Designing a minibinder for the Schleiferilactobacillus arginine repressor

The target is the arginine repressor of Schleiferilactobacillus, and the sequence used here may represent only one domain of it.

Target sequence: MKREERKAAIRQLVTSTRFERQRDLMAALHDRGIMISQGNLSRDMRELGIRKYKDRNGHAYYAVADHQAPTLPENLRQAVATQVLTAVAVQFTVVLKTEAGSGNLVAAALDDVHRPDIIGTLAGHDTVLVICPDEDAAKAFQQTISDTLATPADTDENAPE

Starting minibinder, 63 residues: MNIRRFKYYPDYMEDMSPENILALIELFERLLEENPDMSEEDRRMMREMIERARQELEDRLNQ

Modelled complex:
């Protein structure tokens, strides 16, 4: 299938080479004879779970979230899967709506995770505000929470073929 | 929002832009004002975060 062959090539390139910019990935695809628009590349990357990460020096790179990408610790993943209703990124923060009375439980699970993308948390009755260092970190964290809500099990043996 | 718990990790503030540090300070000053029922311990921690954020911003301006 043309679309699936293209997605396989994108995954292979991202796994073998670090690209700082989407246009560099697109150029590498074009060098392999795969002509793709920027819009189609963005959609394929989202479907493949490819995210933009930053290394210690602040340099961006793309990586497949499934391939050696960090996951939530099991305790936090369980709290999210059972207690969190929605996650919305607002500027450099993420607003989590929880089951009534569960704000403290979710925040406690977040506090046990010492990640540089979480500077602090505030919890109320049914809301947790997560403070991130920037908008990119907030969007990435929001996406991680949303992925957990959509696929609560960590098994994905049926990767697209 | 009725705040019942607050935690922060000051070492990670180094990755924030000055603009976001300013926005964080303004947010937390408003939260202190709007949440008089917050525990004394959480209020102290939030004030410490604000002071740390102000010092970080000042340090960057003086470099």
């Amino acid at each position: 299938m043309k679309r699936e062959e293209r997605k396989a090539a994108i995954r292979q390139l991202v796994t073998s080479t670090r690209f700082e910019r989407q246009r560099d990935l697109m150029a590498a695809l074009h060098d392999r004879g795969i002509m793709i628009s920027q819009g189609n590349l963005s959609r394929d990357m989202r479907e493949l779970g490819i995210r933009k990460y930053k290394d210690r020096n602040g340099h961006a790179y793309y990586a497949v979230a499934d391939h050696q990408a960090p996951t939530l610790p099991e305790n936090l993943r369980q709290a999210v899967a059972t207690q969190v209703l929605t996650a919305v990124a607002v500027q450099f923060t993420v607003v989590l709506k929880t089951e009534a009375g569960s704000g403290n439980l979710v925040a406690a699970a977040l506090d046990d995770v010492h990640r540089p993308d979480i500077i602090g948390t505030l919890a109320g009755h049914d809301t947790v505000l997560v403070i991130c260092p920037d908008e990119d970190a907030a969007k990435a964290f929001q996406q991680t929470i949303s992925d957990t809500l959509a696929t609560p099990a960590d098994t994905d043996e049926n990767a697209p073929e | 929002m009725n705040i019942r718990r607050f935690k922060y990790y000051p070492d990670y503030m180094e990755d924030m832009s000055p603009e976001n540090i300013l926005a964080l300070i303004e947010l937390f000053e408003r939260l202190l004002e709007e949440n008089p029922d917050m525990s004394e311990e959480d209020r102290r921690m939030m004030r410490e975060m604000i002071e740390r954020a102000r010092q970080e911003l000042e340090d960057r301006l003086n470099q």

The site centers on a target strand running from Ile119 to Ala123. Around it lie a helix bearing Asn104, Ala108 and Asp111, a loop containing Arg115 and Pro116, and nonpolar residues including Phe92, Leu129, Ile131 and Pro133.

However plausible, all structures and binding effects described here are predictions, not measurements. Each round makes replacements in the current lead, the best binder so far, and is judged against it.

Round 1. How does K7Q+M13V+M46V compare with the starting design? Result: It is predicted to impair binding. Binder Lys7 lies against target Asp111 and pairs its backbone with Thr121, while the two methionines have little or no target contact. The variant cannot be placed reliably on the target, so the cause is unclear.

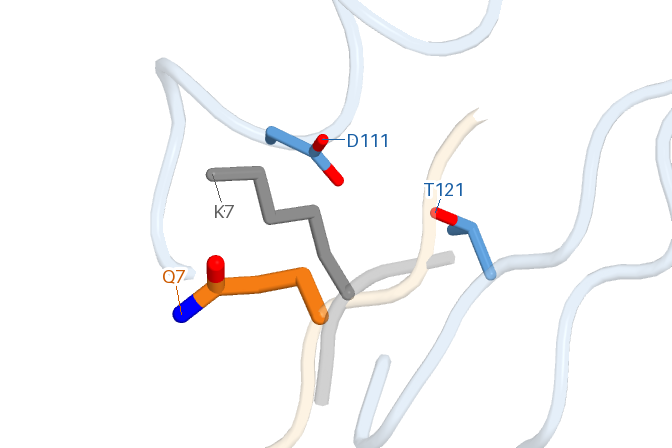
K7Q near target Asp111 and Thr121, with the old side chain in gray, the new one in orange and target residues in blue. These views use one predicted model apiece and draw its polar contacts as dashes; a bond that most other predictions lack is treated as absent in the text.

Round 2. What does K7T+N20W+F28L do? Result: It underperforms in silico. In the lead's second helix, Asn20 rests on target Phe92, and Phe28 meets target Leu122 and Ile131. Tryptophan adds bulk at one contact and leucine trims it at the other, but without a dependable model neither can be singled out from K7T.

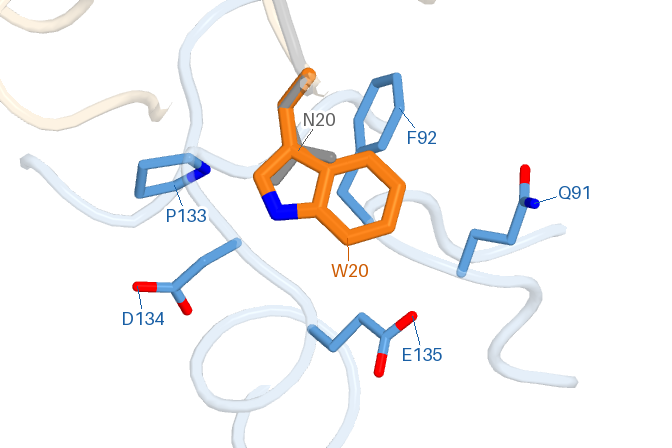
N20W laid onto the earlier pose, near target Gln91, Phe92 and Pro133.

Round 3. What is the effect of R5D alone? Result: It is computed to be unfavorable. Arg5, in the binder's strand, touches target Ala108 and forms a salt bridge with Asp111. The new geometry is uncertain, but aspartate would remove that bridge and probably put like charges close together.

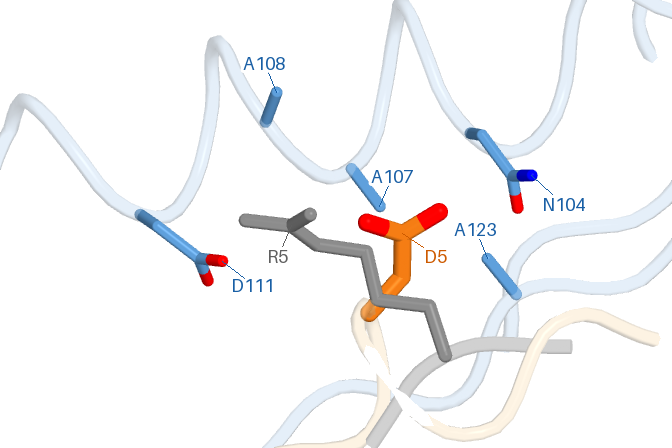
R5D beside target Asn104, Ala108 and Asp111.

Round 4. How does R4T+Y8I+Y12T fare? Result: It ranks about the same and is not kept. Binder Thr4 retains the backbone pairing with target Ala123 and adds hydrogen bonds to Asn104 and the Ala123 backbone. Binder Ile8 settles against target Gly120, while position 12 trades target Arg115 and Pro116 for Ile119. Gains and losses may cancel.

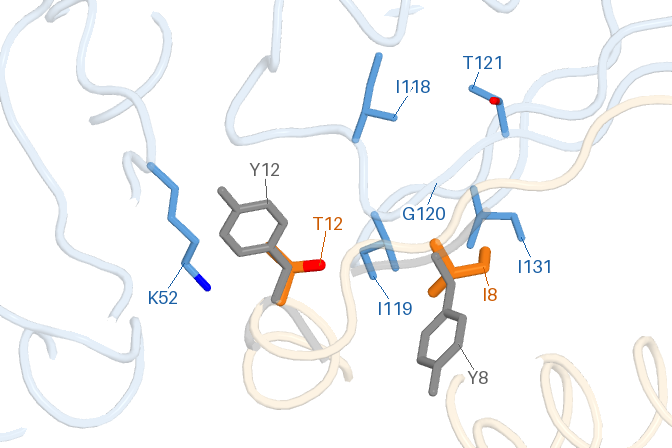
Y12T and Y8I near target Ile119, Gly120 and Thr121, with the old binder laid onto the new pose.

Round 5. What follows from R5N+K7Q+Y8L? Result: A predicted loss, with no trustworthy bound structure. Binder Arg5 and Lys7 both contact target Asp111, and both become neutral amides. Losing positive charge beside that acid is a plausible cause, although Y8L is not tested separately.

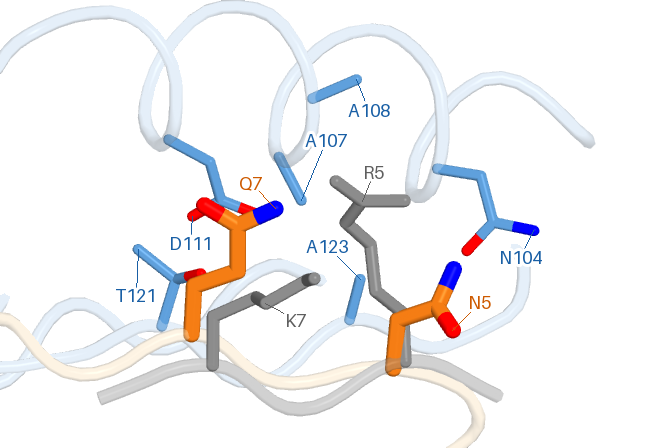
R5N and K7Q laid onto the earlier pose, near target Ala108, Asp111 and Thr121.

Round 6. Where does R4Q+K7R+D15M rank? Result: It ranks better and becomes the current lead. Binder Gln4 keeps its backbone pairing while adding a hydrogen bond to target Asn104 and contact with Gly124. Binder Arg7 preserves the lysine's contacts, and Tyr9 gains a hydrogen bond to target Asp111. Binder Met15 lies against target Pro116, whereas aspartate only grazed Pro133. Any of these changes could contribute.

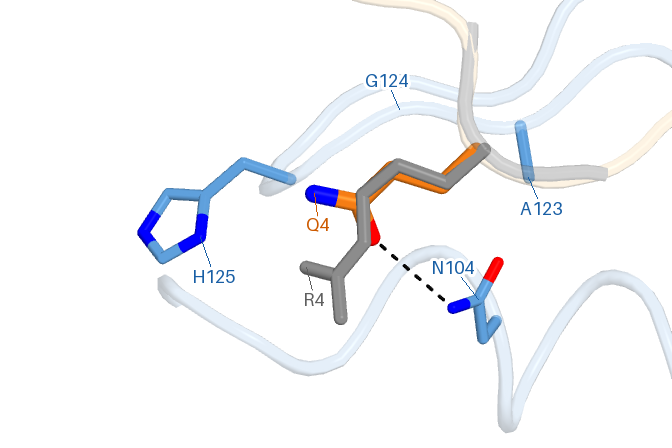
R4Q beside target Asn104, Ala123 and Gly124.

Round 7. Does M15V change the prediction? Result: It is computed to be roughly neutral, and methionine stays. Valine gives up target Pro116 and only brushes target Arg46, Ile50, Arg51 and Pro133, suggesting that the methionine's proline contact is dispensable.

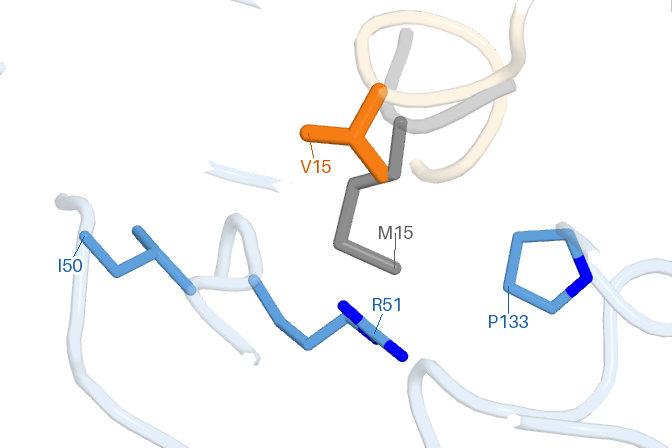
M15V near target Ile50, Arg51 and Pro133, with the old binder laid onto the new pose.

Round 8. What happens with R5T+Y12F+L31V? Result: A large predicted loss, and the binder's placement becomes uncertain. Threonine cannot reproduce the salt bridge from binder Arg5 to target Asp111, which echoes round 3. The replacements at binder Tyr12, beside target Arg115 and Pro116, and at binder Leu31, on the interface's fringe, may also matter.

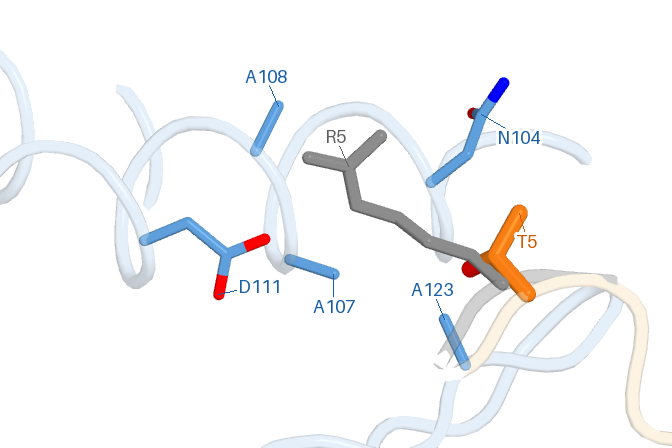
R5T beside target Ala107, Ala108 and Asp111.

Round 9. How does M1F+Y8N+M46F perform? Result: It ranks far worse. Binder Met1 sits against target Leu122, Ala123 and Thr127, while binder Tyr8 and Met46 scarcely reach the target. No reliable complex emerges, and the old contacts do not explain so large a drop.

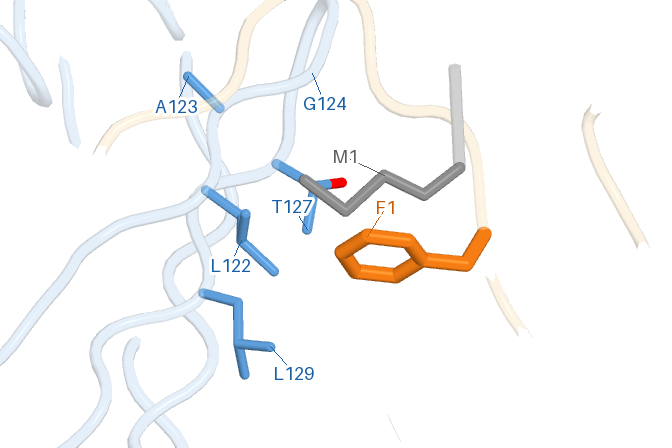
M1F among target Leu122, Ala123, Thr127 and Leu129.

Round 10. What about R5Y+F28L+L31M? Result: Predicted binding is essentially unchanged, and the lead stays. Binder Tyr5 exchanges the salt bridge for a hydrogen bond to target Asp111 and also contacts Ala107 and Ala123, so a charge here appears optional. Binder Leu28 loses target Leu122 and most contact with Ile131, but binder Met31 reaches that leucine and may compensate.

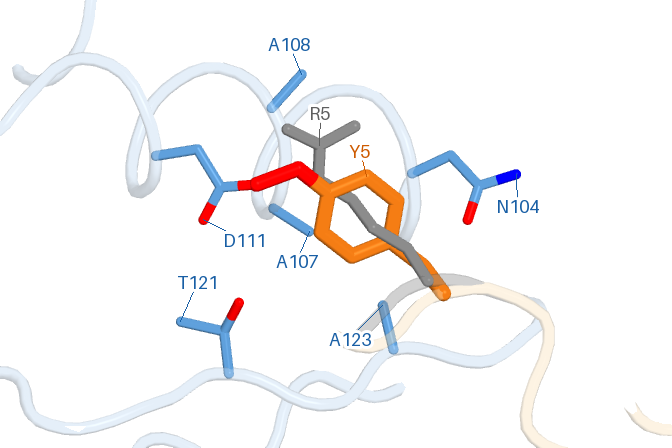
R5Y near target Ala107, Asp111 and Ala123, with the old binder laid onto the new pose.

Round 11. What does Q4E+Y9P+D11E bring? Result: It is predicted to impair binding. Binder Glu4 keeps the glutamine's contacts, and position 11 has no stable ones before or after. Binder Pro9 is the likeliest cause: it loses the tyrosine's hydrogen bonds to target Asp111 and the backbone bond to Ile119. Proline lacks an amide hydrogen and constrains the chain, which often disrupts strand pairing. Binder Tyr12 and Phe28 lose contacts too.

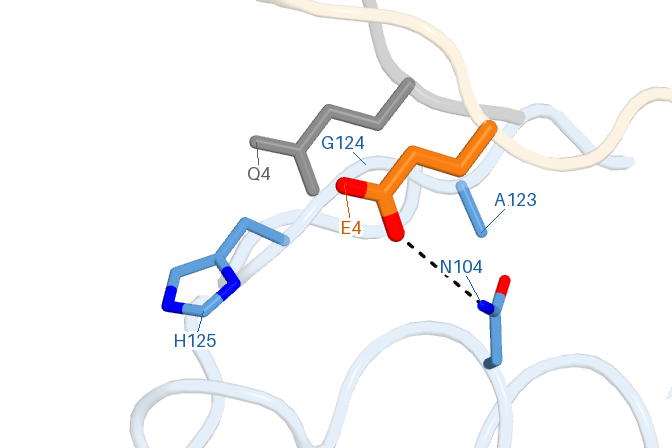
Q4E near target Asn104, Ala123 and Gly124, with the old binder laid onto the new pose.

Round 12. How does R7K+Y8Q+L31N compare? Result: It underperforms badly in silico, yielding no dependable structure. Lys7 restores the binder's starting residue, and its Tyr8 and Leu31 make only glancing target contacts. Polar replacements there might unsettle the binder's own fold, but the contacts offer no answer.

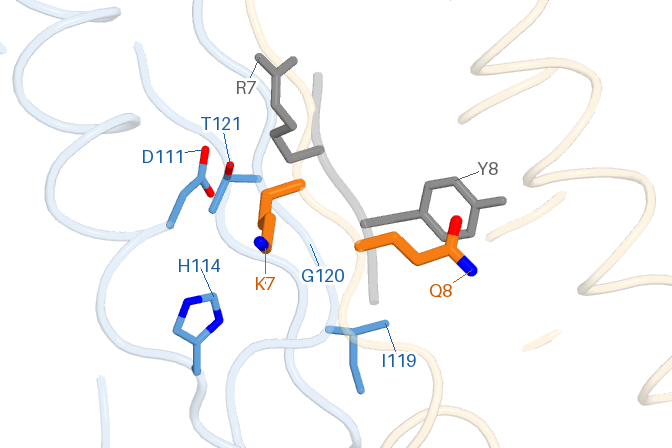
R7K and Y8Q laid onto the earlier pose, near target Asp111, Ile119 and Thr121.

Round 13. What is the effect of Y12R? Result: A predicted gain, which is carried forward. In the binder's first helix, tyrosine leans on target Arg115 and Pro116, whereas arginine hydrogen bonds to the backbone of target Arg115 and Ile118. Its long side chain offers donors well suited to backbone carbonyls. This apparently outweighs binder Tyr9 losing its bond to the target Asp111 backbone and its packing against Ile119.

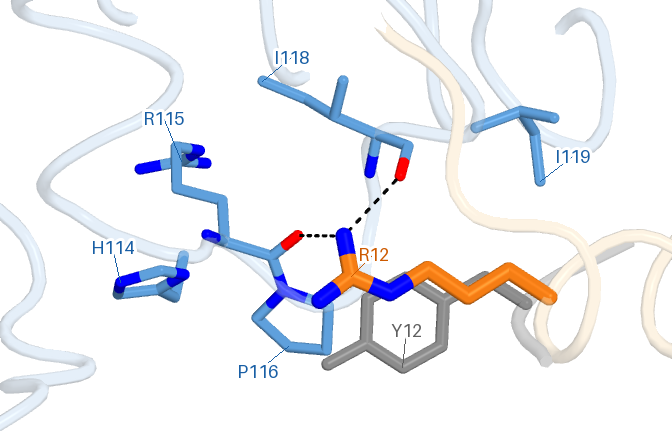
Y12R beside target Arg115, Pro116 and Ile118.

Round 14. How does Y9H+M13L+L27M fare? Result: It outperforms the current lead in silico and takes its place. Binder His9 keeps the backbone bond to target Ile119 but drops the hydrogen bond to Asp111. Binder positions 13 and 27 still only skim the target, and binder Met1 gains contact with target Gly124. These small shifts leave the gain unexplained.

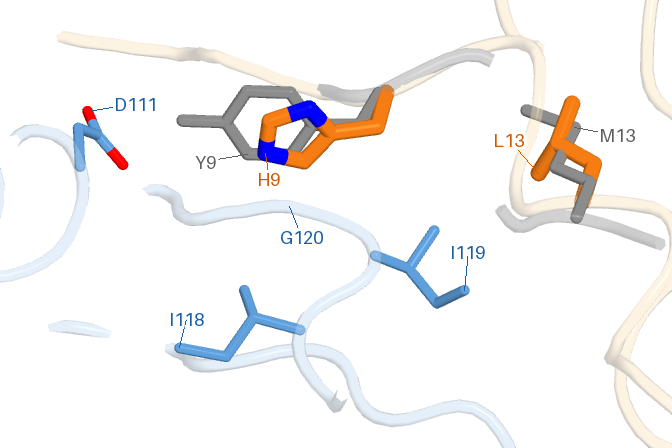
Y9H and M13L near target Asp111, Ile118 and Ile119.

Round 15. What does F6V do by itself? Result: It is computed to be unfavorable. Either side chain at this strand position contacts target Leu122, and binder Phe28 and Met46 now meet that leucine too. The smaller valine may fill the surrounding space less well in this design.

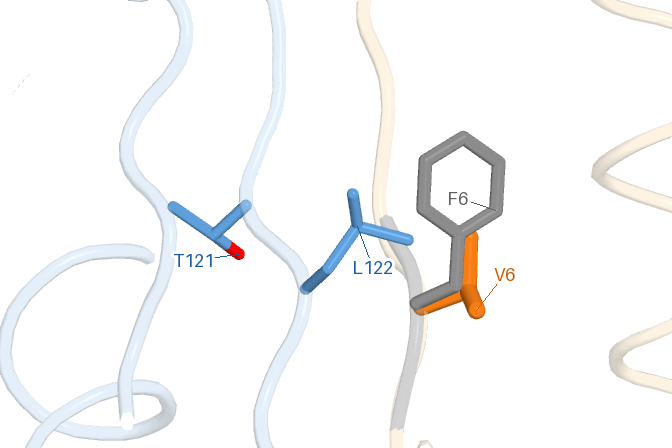
F6V beside target Thr121 and Leu122.

Round 16. Where does N2H+R5G+F6V rank? Result: It ranks worse. Binder Gly5 keeps the backbone bond to target Ala123 but has no side chain for Ala108 or Asp111, and neighboring hydrogen bonds rearrange. Binder position 2 remains peripheral. Since F6V alone is already a predicted loss, glycine's share is uncertain.

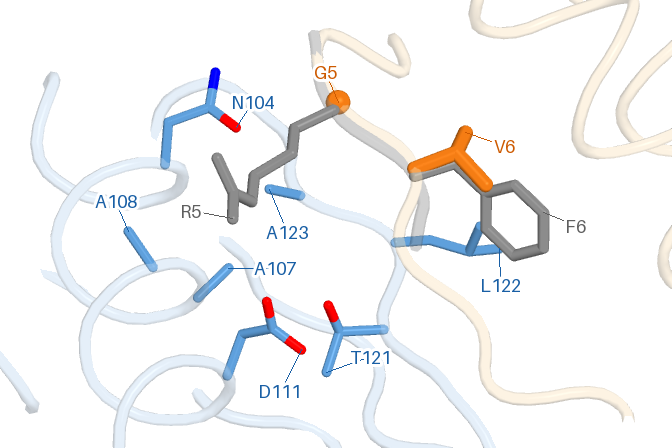
R5G and F6V near target Ala108, Asp111 and Leu122.

Round 17. What follows from M1F+F6V+Y8L? Result: It is predicted to improve binding and becomes the current lead. Binder Phe1 keeps target Leu122, Ala123 and Thr127 and trades Gly124 for Leu129. Binder Val6 holds the contact with target Leu122, which binder Phe28 regains and Ile3 loses, while binder Leu8 stays marginal. The new ring may make up for the one removed at position 6. However, each replacement has appeared in a losing variant, so the benefit seems to depend on context.

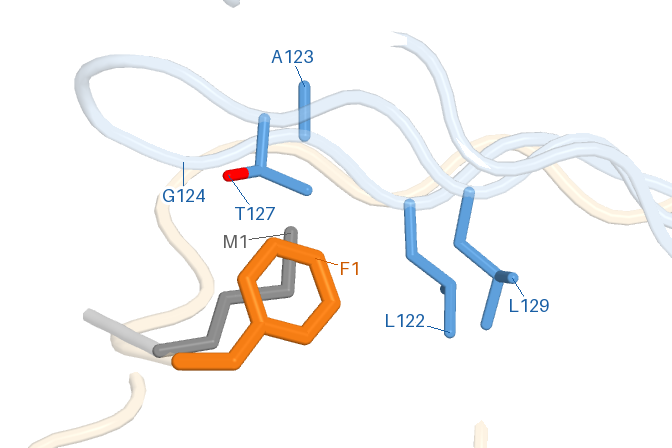
M1F beside target Leu122, Thr127 and Leu129.

Round 18. What happens with I3Y+M27F+F28W? Result: It is computed to be strongly unfavorable. In the lead, Met27 already meets target Phe92, binder Phe28 fits against target Leu122 and Ile131, and binder Ile3 makes only light contact. Larger aromatics may overcrowd this region, though there is no reliable model to confirm it.

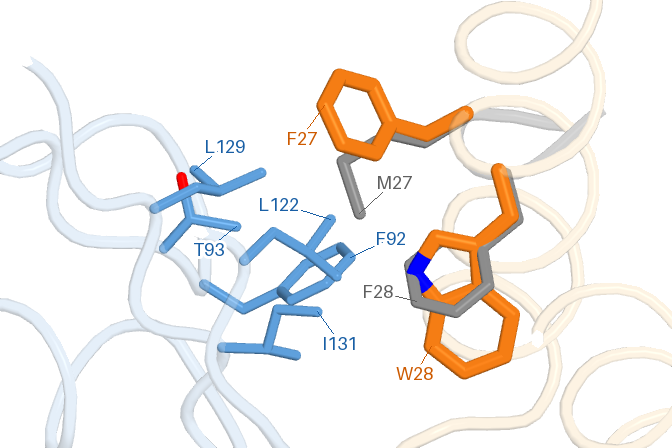
M27F and F28W laid onto the earlier pose, near target Phe92, Leu122 and Ile131.

The best design overall comes from round 17. It carries M1F+R4Q+F6V+K7R+Y8L+Y9H+Y12R+M13L+D15M+L27M, ranks far better than the start and has a confidently predicted interface.

Final sequence: FNIQRVRLHPDRLEMMSPENILALIEMFERLLEENPDMSEEDRRMMREMIERARQELEDRLNQ

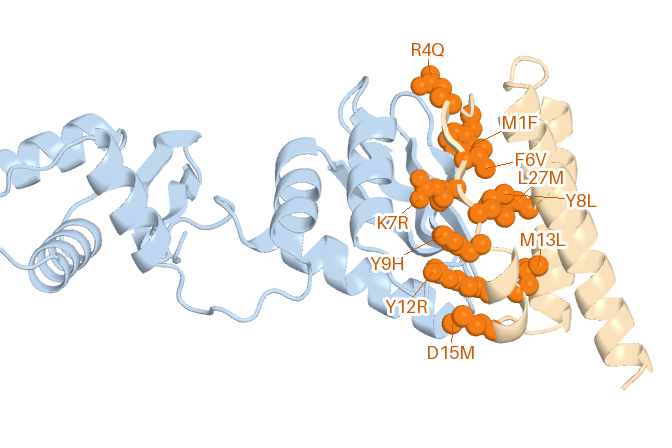
The final complex, with the target in pale blue, the binder in pale orange and side chains that differ from the start as orange spheres.

For this target, the predictions favor a binder whose backbone at positions 4, 5, 7 and 9 pairs with target Ala123, Thr121 and Ile119. Position 5 appears to need a long side chain that bonds to target Asp111, such as arginine or, in one combination, tyrosine. Arginine at 12, reaching the target's loop backbone, is the only gain traced to a single replacement. The best design also has a polar Gln4 for target Asn104 and a positive Arg7 for target Asp111.

The models also favor nonpolar side chains at binder positions 1, 6 and 28 around target Leu122, and at 16, 23, 24 and 27 around target Phe92. They disfavor aspartate at 5 and valine at 6 without accompanying changes. On the weaker evidence of combined replacements, they also argue against other short residues at 5, proline at 9, polar amides at 8 or 31, and added aromatic bulk at 3, 27 and 28 together.